# A minibinder at the surface of a DUF7480 protein

The target was a DUF7480 domain-containing protein from Enterobacterales.

Target sequence: MRPDETAYVSKKGEKICFTIPEAEDYQPVYIAINPRGRPPGEQTFTQYPPLRVDNGWLCIPPSFYPFPDSSSVPFIVETILHSSATNKPARTFVAGVGLSNGRVYAVPLTNKEITR

Starting binder: DEESVIETAALILKHIIRRKYSDARRINVEVERSGDDIDVTINVEYEDKDGGVPEDETEKFQTLALVIIEALRRR

A model of the two together, with the target as the first chain:
Amino acid sequence: MRPDETAYVSKKGEKICFTIPEAEDYQPVYIAINPRGRPPGEQTFTQYPPLRVDNGWLCIPPSFYPFPDSSSVPFIVETILHSSATNKPARTFVAGVGLSNGRVYAVPLTNKEITR
Amino acid sequence: DEESVIETAALILKHIIRRKYSDARRINVEVERSGDDIDVTINVEYEDKDGGVPEDETEKFQTLALVIIEALRRR
């Protein structure tokens, strides 16, 4: 099983997008978006989200998840990517997303957020 | 391929189970095919002990594993 990967985050129009290196035919089969510190029993996730990796980017439109313009805590985005091709293991990505006045920036993850 | 589907299902289950066992240091999930059946093994690691989950919860996760595997095969 592959270790978690981190991705660069960028805002593209109203979407929040993550780079997926060597994306090939990998597509998301799981995504969890939660503010850091949300109690685990209150955290949410989506299996088989209506999202795609296109041209090396996984983009999240506001219709899927409306990130606030500002937040005092980062949002932790966890994604599992799957390929149906032979000999391609699942890939996991985790990213911290900071939000300030409509701008997006990467936020360092804690050890617990990286190693889980 | 079948091995990739099994591996992906185990990973999805791990993330789901972790929300329930959030105080654990590590969650290990293994999914095995045995004929037409799916066996799920869950180990919850704490600093001072390890343990499995109750059998009725294991059966629920085995059912969930089958659903996940079937959905992945349709992709």

All structures and outcomes here were computed, and none was confirmed by experiment.

## The binder's helices

In step 1, the variant with serine 4 to methionine and isoleucine 68 to glutamate seemed, by prediction, to bind more strongly than the starting design. Met4 traded serine's hydrogen bonds to the target backbone for packing against target Asn87, Lys88 and Pro89. Ile68 had offered a backbone hydrogen bond to target Tyr48, whereas the polar Glu68 hydrogen-bonded to both Gln47 and Tyr48. Either edit could have helped, and both were kept in the incumbent, the best design so far.

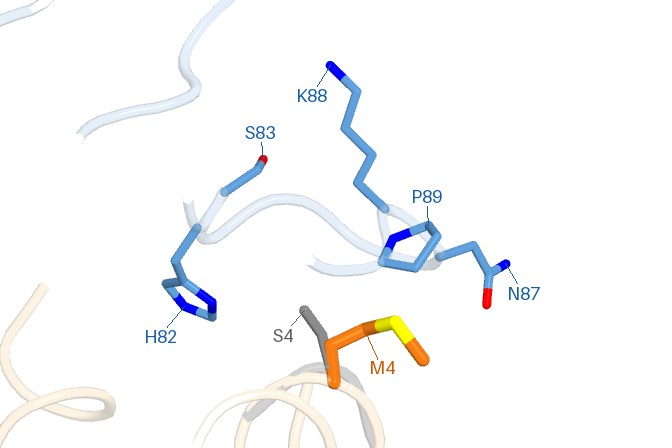
Serine 4 (gray) to methionine (orange), with target Asn87, Lys88 and Pro89 in blue. Throughout, dashed lines are the polar contacts of just the one model drawn; the text follows the consensus of the predictions, so the two can differ.

With valine 5 to arginine and leucine 72 to alanine, step 2 fell far below the incumbent in predicted binding. Position 5 only grazed target His82, before and after. Leu72, however, had rested against target Val29 and His82, and the short alanine gave up that packing, making it the likelier cause. Binder Arg75 also lost Val29.

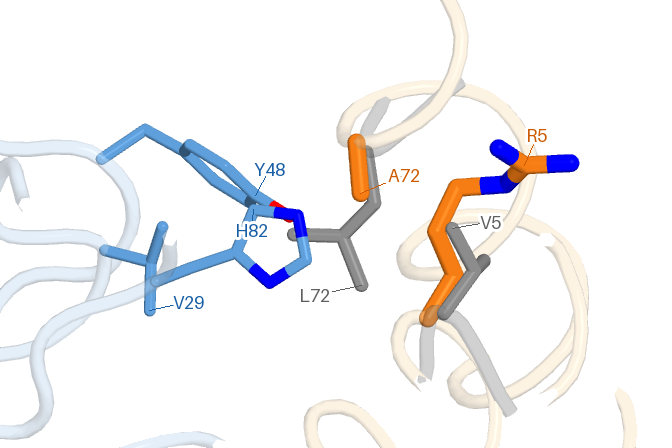
Leucine 72 to alanine and valine 5 to arginine, with target Val29, Tyr48 and His82.

As for isoleucine 12 to tryptophan and glutamate 68 to glutamine in step 3, modelled binding was far looser than the incumbent's. Ile12 had fitted against target Val29 and Tyr30, where an indole may have been too bulky, and glutamine removed the charge at 68. The variant could not be placed reliably, so the cause remained uncertain.

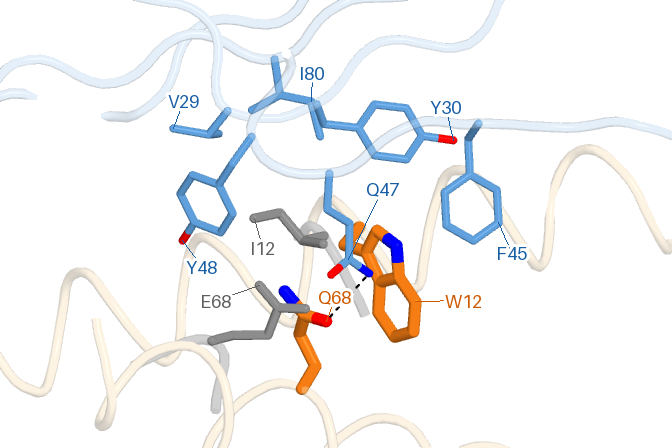
Isoleucine 12 to tryptophan and glutamate 68 to glutamine, with target Val29, Tyr30, Gln47 and Tyr48.

In step 4, aspartate 1 to serine with glutamate 68 to isoleucine was predicted to weaken binding. Ser1 lost aspartate's contact with target Thr86 and its hydrogen bond to the Asn87 backbone. Ile68 reverted to a backbone bond with target Tyr48, its hydrocarbon side chain unable to replace glutamate's polar contacts. Either loss may have mattered.

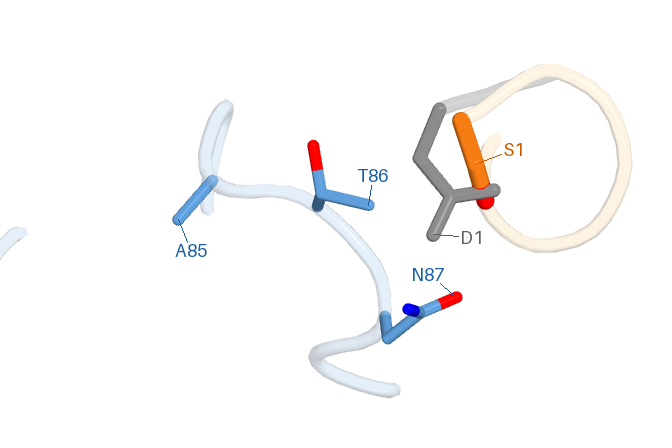
Aspartate 1 to serine, with target Ala85, Thr86 and Asn87.

Once isoleucine 16 to leucine and glutamate 68 to aspartate were introduced in step 5, predicted binding became far weaker. Ile16 had lain against target Phe45. The shorter aspartate may have failed to reach target Gln47 and Tyr48, but no dependable arrangement emerged to show this.

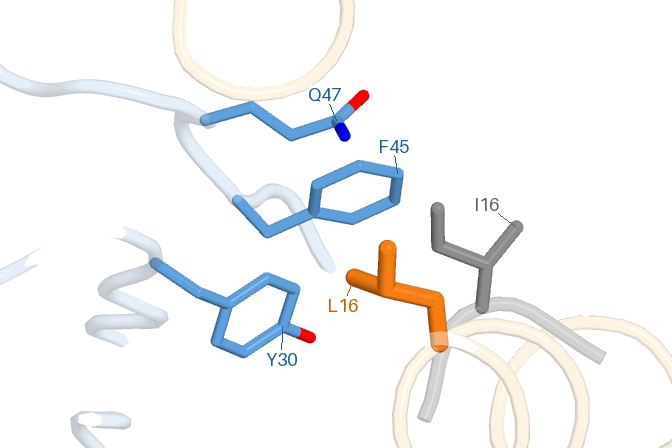
Isoleucine 16 to leucine, overlaid on the incumbent's pose, with target Tyr30, Phe45 and Gln47.

In step 6, glutamate 7 to proline and glutamate 68 to proline greatly weakened computed binding. Position 7 lost its contact with target Pro89, and Pro68 retained target Tyr48 but lost Gln47. Proline lacks the amide hydrogen used in helical hydrogen bonding, so the edits may also have strained both helices.

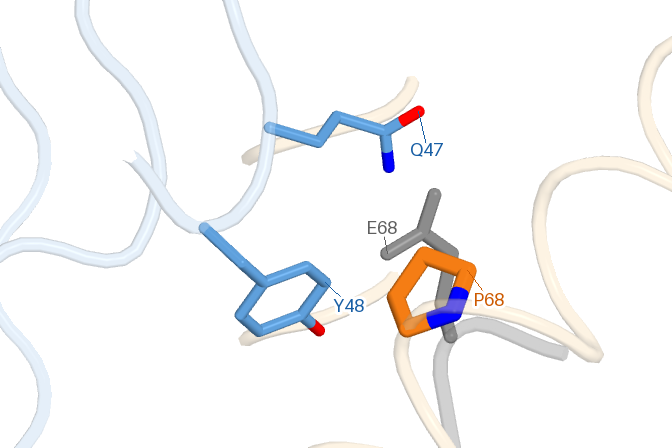
Glutamate 68 to proline, with target Gln47 and Tyr48.

## The target's loop and its flanking strands

The step 7 variant, methionine 4 to threonine with arginine 75 to glutamate, appeared in the predictions to bind less strongly than the incumbent. Thr4 only skimmed the target loop that Met4 had covered, and Glu75 surrendered arginine's packing against target Val29 and Tyr48. Both sites plausibly benefited from a long side chain.

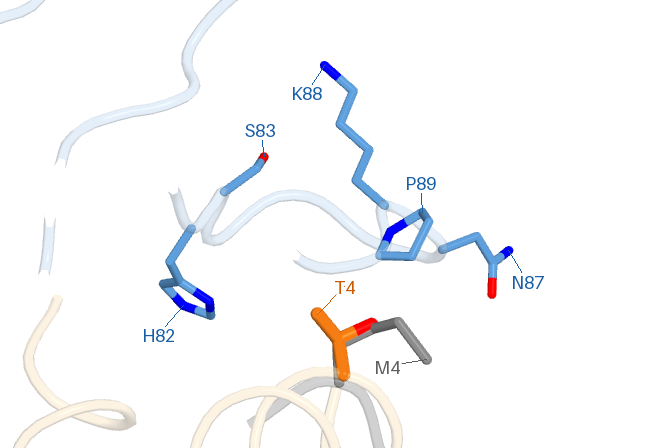
Methionine 4 to threonine, with target His82, Ser83, Asn87, Lys88 and Pro89.

With leucine 11 to histidine and isoleucine 16 to valine, step 8 was expected to bind less well than the incumbent. Leu11 had nestled among target Met1, Ile80 and Thr92. His11 stayed there, added target Ala90 and hydrogen-bonded to Thr92, while Val16 kept target Phe45. The contacts did not explain the decline, though burying a polar ring may have been costly.

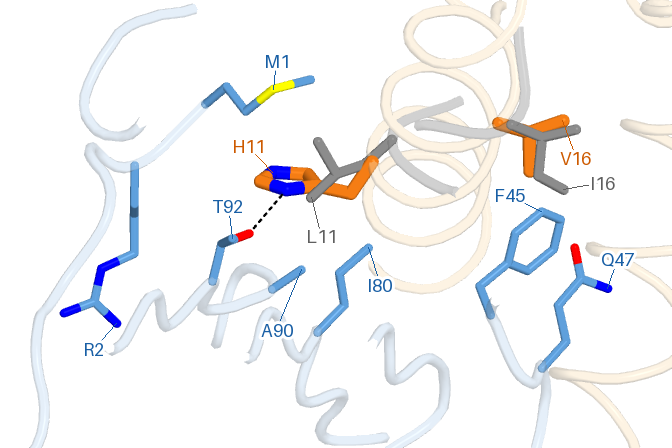
Leucine 11 to histidine and isoleucine 16 to valine, with target Met1, Phe45, Ile80 and Thr92.

For aspartate 1 to glutamate and glutamate 7 to lysine in step 9, predicted binding was much like the incumbent's, and neither was kept. Glu1 made a backbone hydrogen bond with target Thr86 in place of the bond to Asn87. Lys7 left target Pro89 and binder Thr8 lost target His82, but gains such as binder Lys14 bonding to the backbone of target Arg116 perhaps compensated.

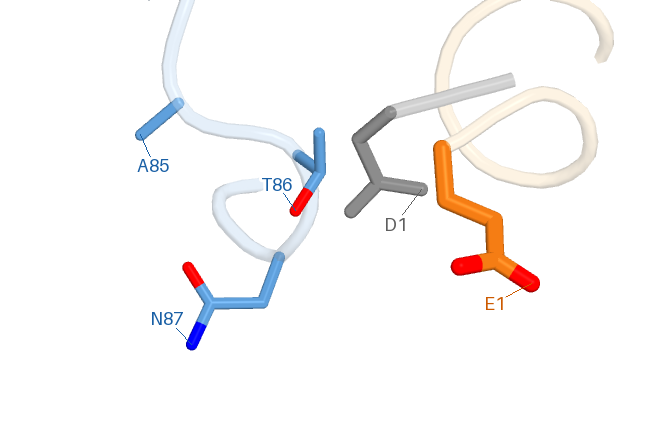
Aspartate 1 to glutamate, with target Ala85, Thr86 and Asn87.

In step 10, serine 22 to threonine with glutamate 68 to lysine was predicted to weaken binding sharply. Ser22 had touched target Pro40, and the new contacts could not be assigned with confidence. Reversing the charge beside target Gln47 and Tyr48 was the more drastic change and the more plausible cause.

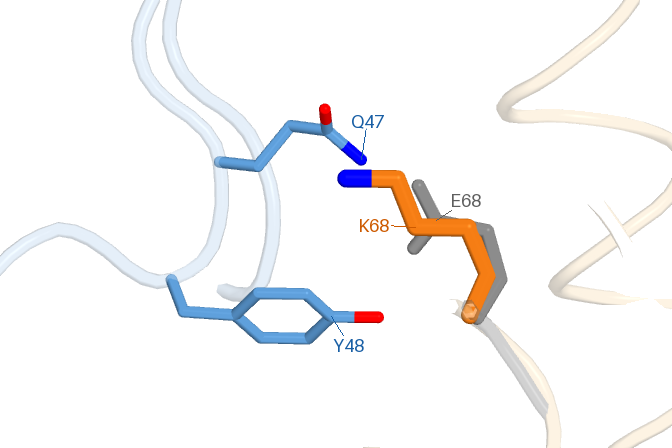
Glutamate 68 to lysine, overlaid on the incumbent's pose, with target Gln47 and Tyr48.

## The surface around target Ile80

In step 11, the variant with leucine 11 to phenylalanine and serine 22 to threonine seemed, as modelled, to bind less strongly than the incumbent. Phe11 kept leucine's partners and added target Ala90, while Thr22 remained against target Pro40. These contacts offered no clear reason for the loss.

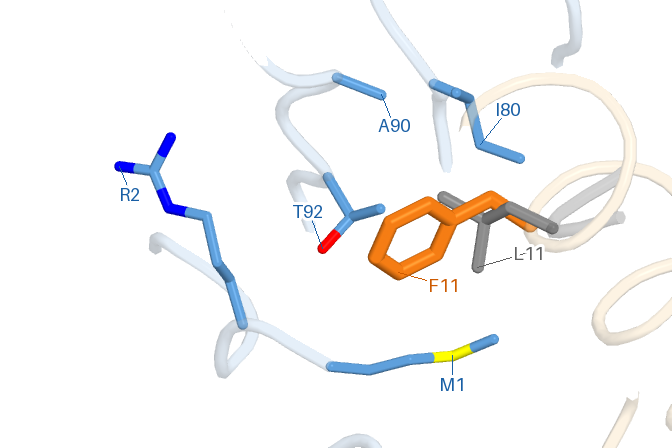
Leucine 11 to phenylalanine, with target Met1, Ile80, Ala90 and Thr92.

With leucine 11 to methionine and leucine 72 to histidine, step 12 stood far below the incumbent in predicted affinity. Its binding geometry was unresolved. Methionine remained nonpolar, but histidine put a polar ring where leucine had met target Val29. Together with step 2, this suggested that Leu72 mattered, although neither step isolated it.

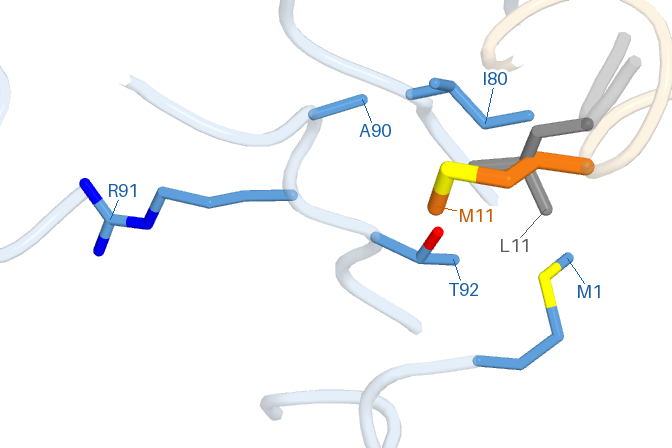
Leucine 11 to methionine, with target Met1, Ile80, Ala90 and Thr92.

Once valine 5 to glutamate and leucine 11 to phenylalanine were introduced in step 13, predicted binding was neither appreciably tighter nor weaker, and the incumbent stayed. Glu5, like valine, scarcely reached target His82. Phe11 lay against target Met1, Ile80 and Ala90, but no longer Thr92. The ring was apparently tolerable, so step 11's loss may have come from Thr22, unless Glu5 masked a cost here.

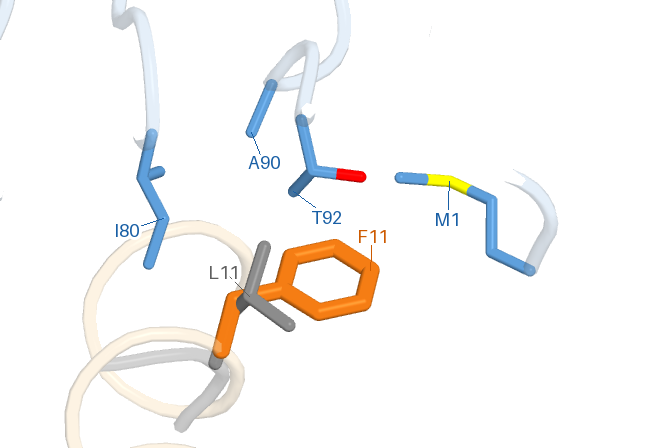
Leucine 11 to phenylalanine, with target Met1, Ile80, Ala90 and Thr92.

In step 14, glutamate 7 to aspartate and isoleucine 16 to leucine improved predicted binding, and both entered the incumbent. Glu7 had leaned on target Pro89, whereas the shorter Asp7 formed a salt bridge with target Arg2 and a hydrogen bond to the Ala90 backbone. Leu16 simply preserved contact with target Phe45, making the repositioned carboxylate the likelier contributor. Leucine's acceptance here also pointed to Asp68 as the problem in step 5.

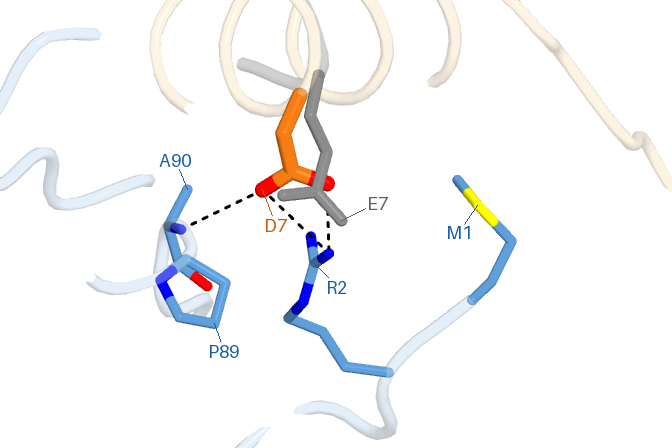
Glutamate 7 to aspartate, with target Met1, Arg2, Pro89 and Ala90.

As for aspartate 1 to serine and histidine 15 to tyrosine in step 15, modelled binding was tighter than the incumbent's, and both were carried forward. Ser1 hydrogen-bonded to target Asn87, which Asp1 by then only brushed. Tyr15 kept histidine's packing against target Tyr30 and Ile80, extended it to Thr92 and hydrogen-bonded to target Asp4. A hydroxyl-tipped ring plausibly suited this nonpolar patch with a polar edge, though the edits' shares could not be separated.

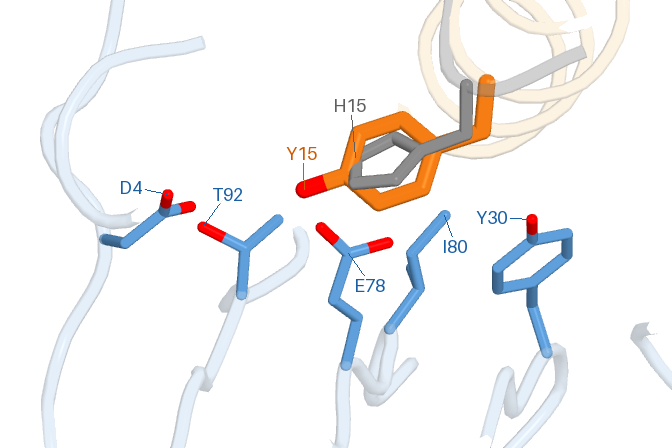
Histidine 15 to tyrosine, with target Asp4, Tyr30, Ile80 and Thr92.

## Near target Arg116 and Tyr48

In step 16, aspartate 7 to proline with arginine 18 to glutamate was predicted to weaken binding severely. Arg18 had formed a salt bridge with target Glu78 while lying against the like-charged target Arg116, and Glu18 paired with Arg116 instead. Pro7 lost aspartate's bonds, the binder shifted, and its Ser1 and Thr8 lost their hydrogen bonds to the target. As in step 6, proline may have disturbed the helix, obscuring the charge reversal's own effect.

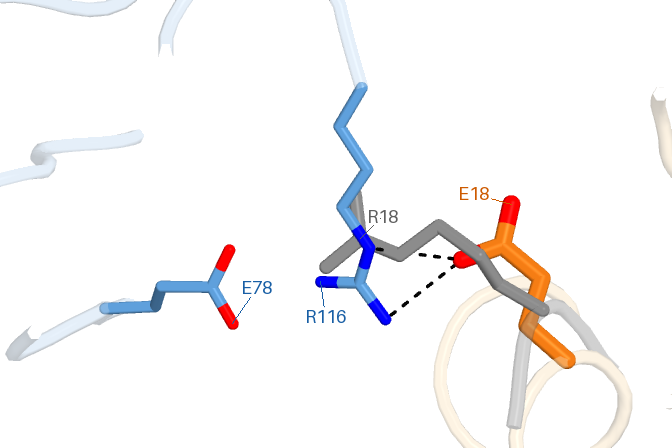
Arginine 18 to glutamate, with target Glu78 and Arg116.

In step 17, glutamate 55 to proline and alanine 71 to glutamate had essentially no effect on computed binding, and neither was retained. Position 55 made no lasting contact with the target in either form. Glu71 rested against target Tyr48 as alanine had, suggesting room there for a larger side chain.

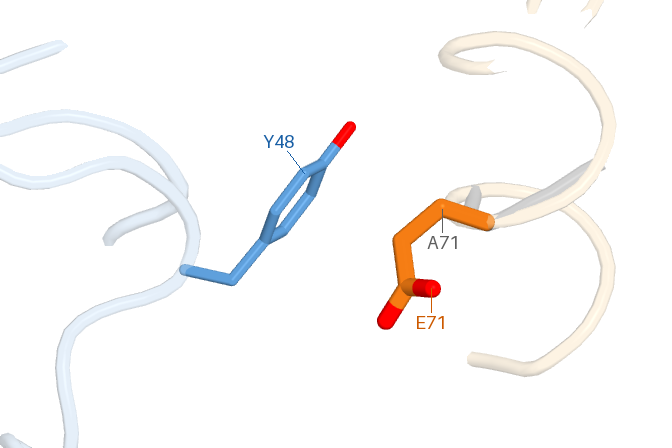
Alanine 71 to glutamate, with target Tyr48.

## The whole interface

The best design came from step 15 and was predicted to bind far more strongly than the start. Its new residues were Ser1, Met4, Asp7, Tyr15, Leu16 and Glu68.

Final binder: SEEMVIDTAALILKYLIRRKYSDARRINVEVERSGDDIDVTINVEYEDKDGGVPEDETEKFQTLALVEIEALRRR

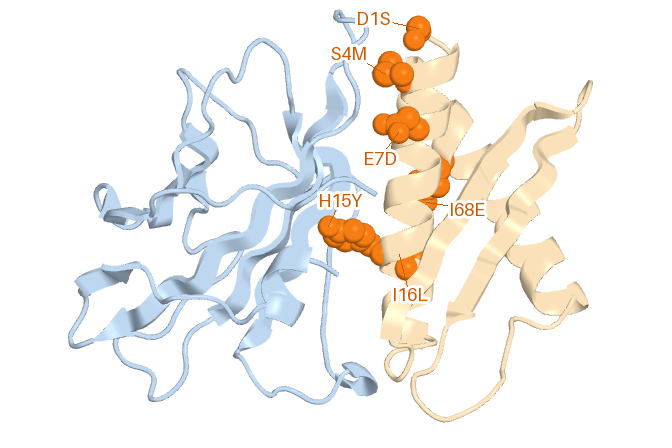
The final complex, with the target pale blue, the binder pale orange and side chains that differ from the start as orange spheres.

The predictions favored a first helix with a largely nonpolar face: a long Met4 against the target's Asn87 to Pro89 loop, Leu11 and Tyr15 over target Ile80 and Thr92, Ile12 on target Val29, and an aliphatic residue at 16 against target Phe45. They also favored well-placed polar groups, with binder Asp7 meeting target Arg2, binder Thr8 meeting target His82, and binder Tyr15 reaching target Asp4. Toward the binder's other end, they preferred Glu68 beside target Gln47 and Tyr48, with a bulky Leu72 and a long Arg75 packing nearby.

Every variant that replaced Glu68 or Leu72 lost predicted affinity, as did those with proline at 7, tryptophan at 12 or histidine at 11. Binder positions 5, 55 and 71 appeared more permissive. Because edits always came in pairs, these preferences for individual residues remained inferences.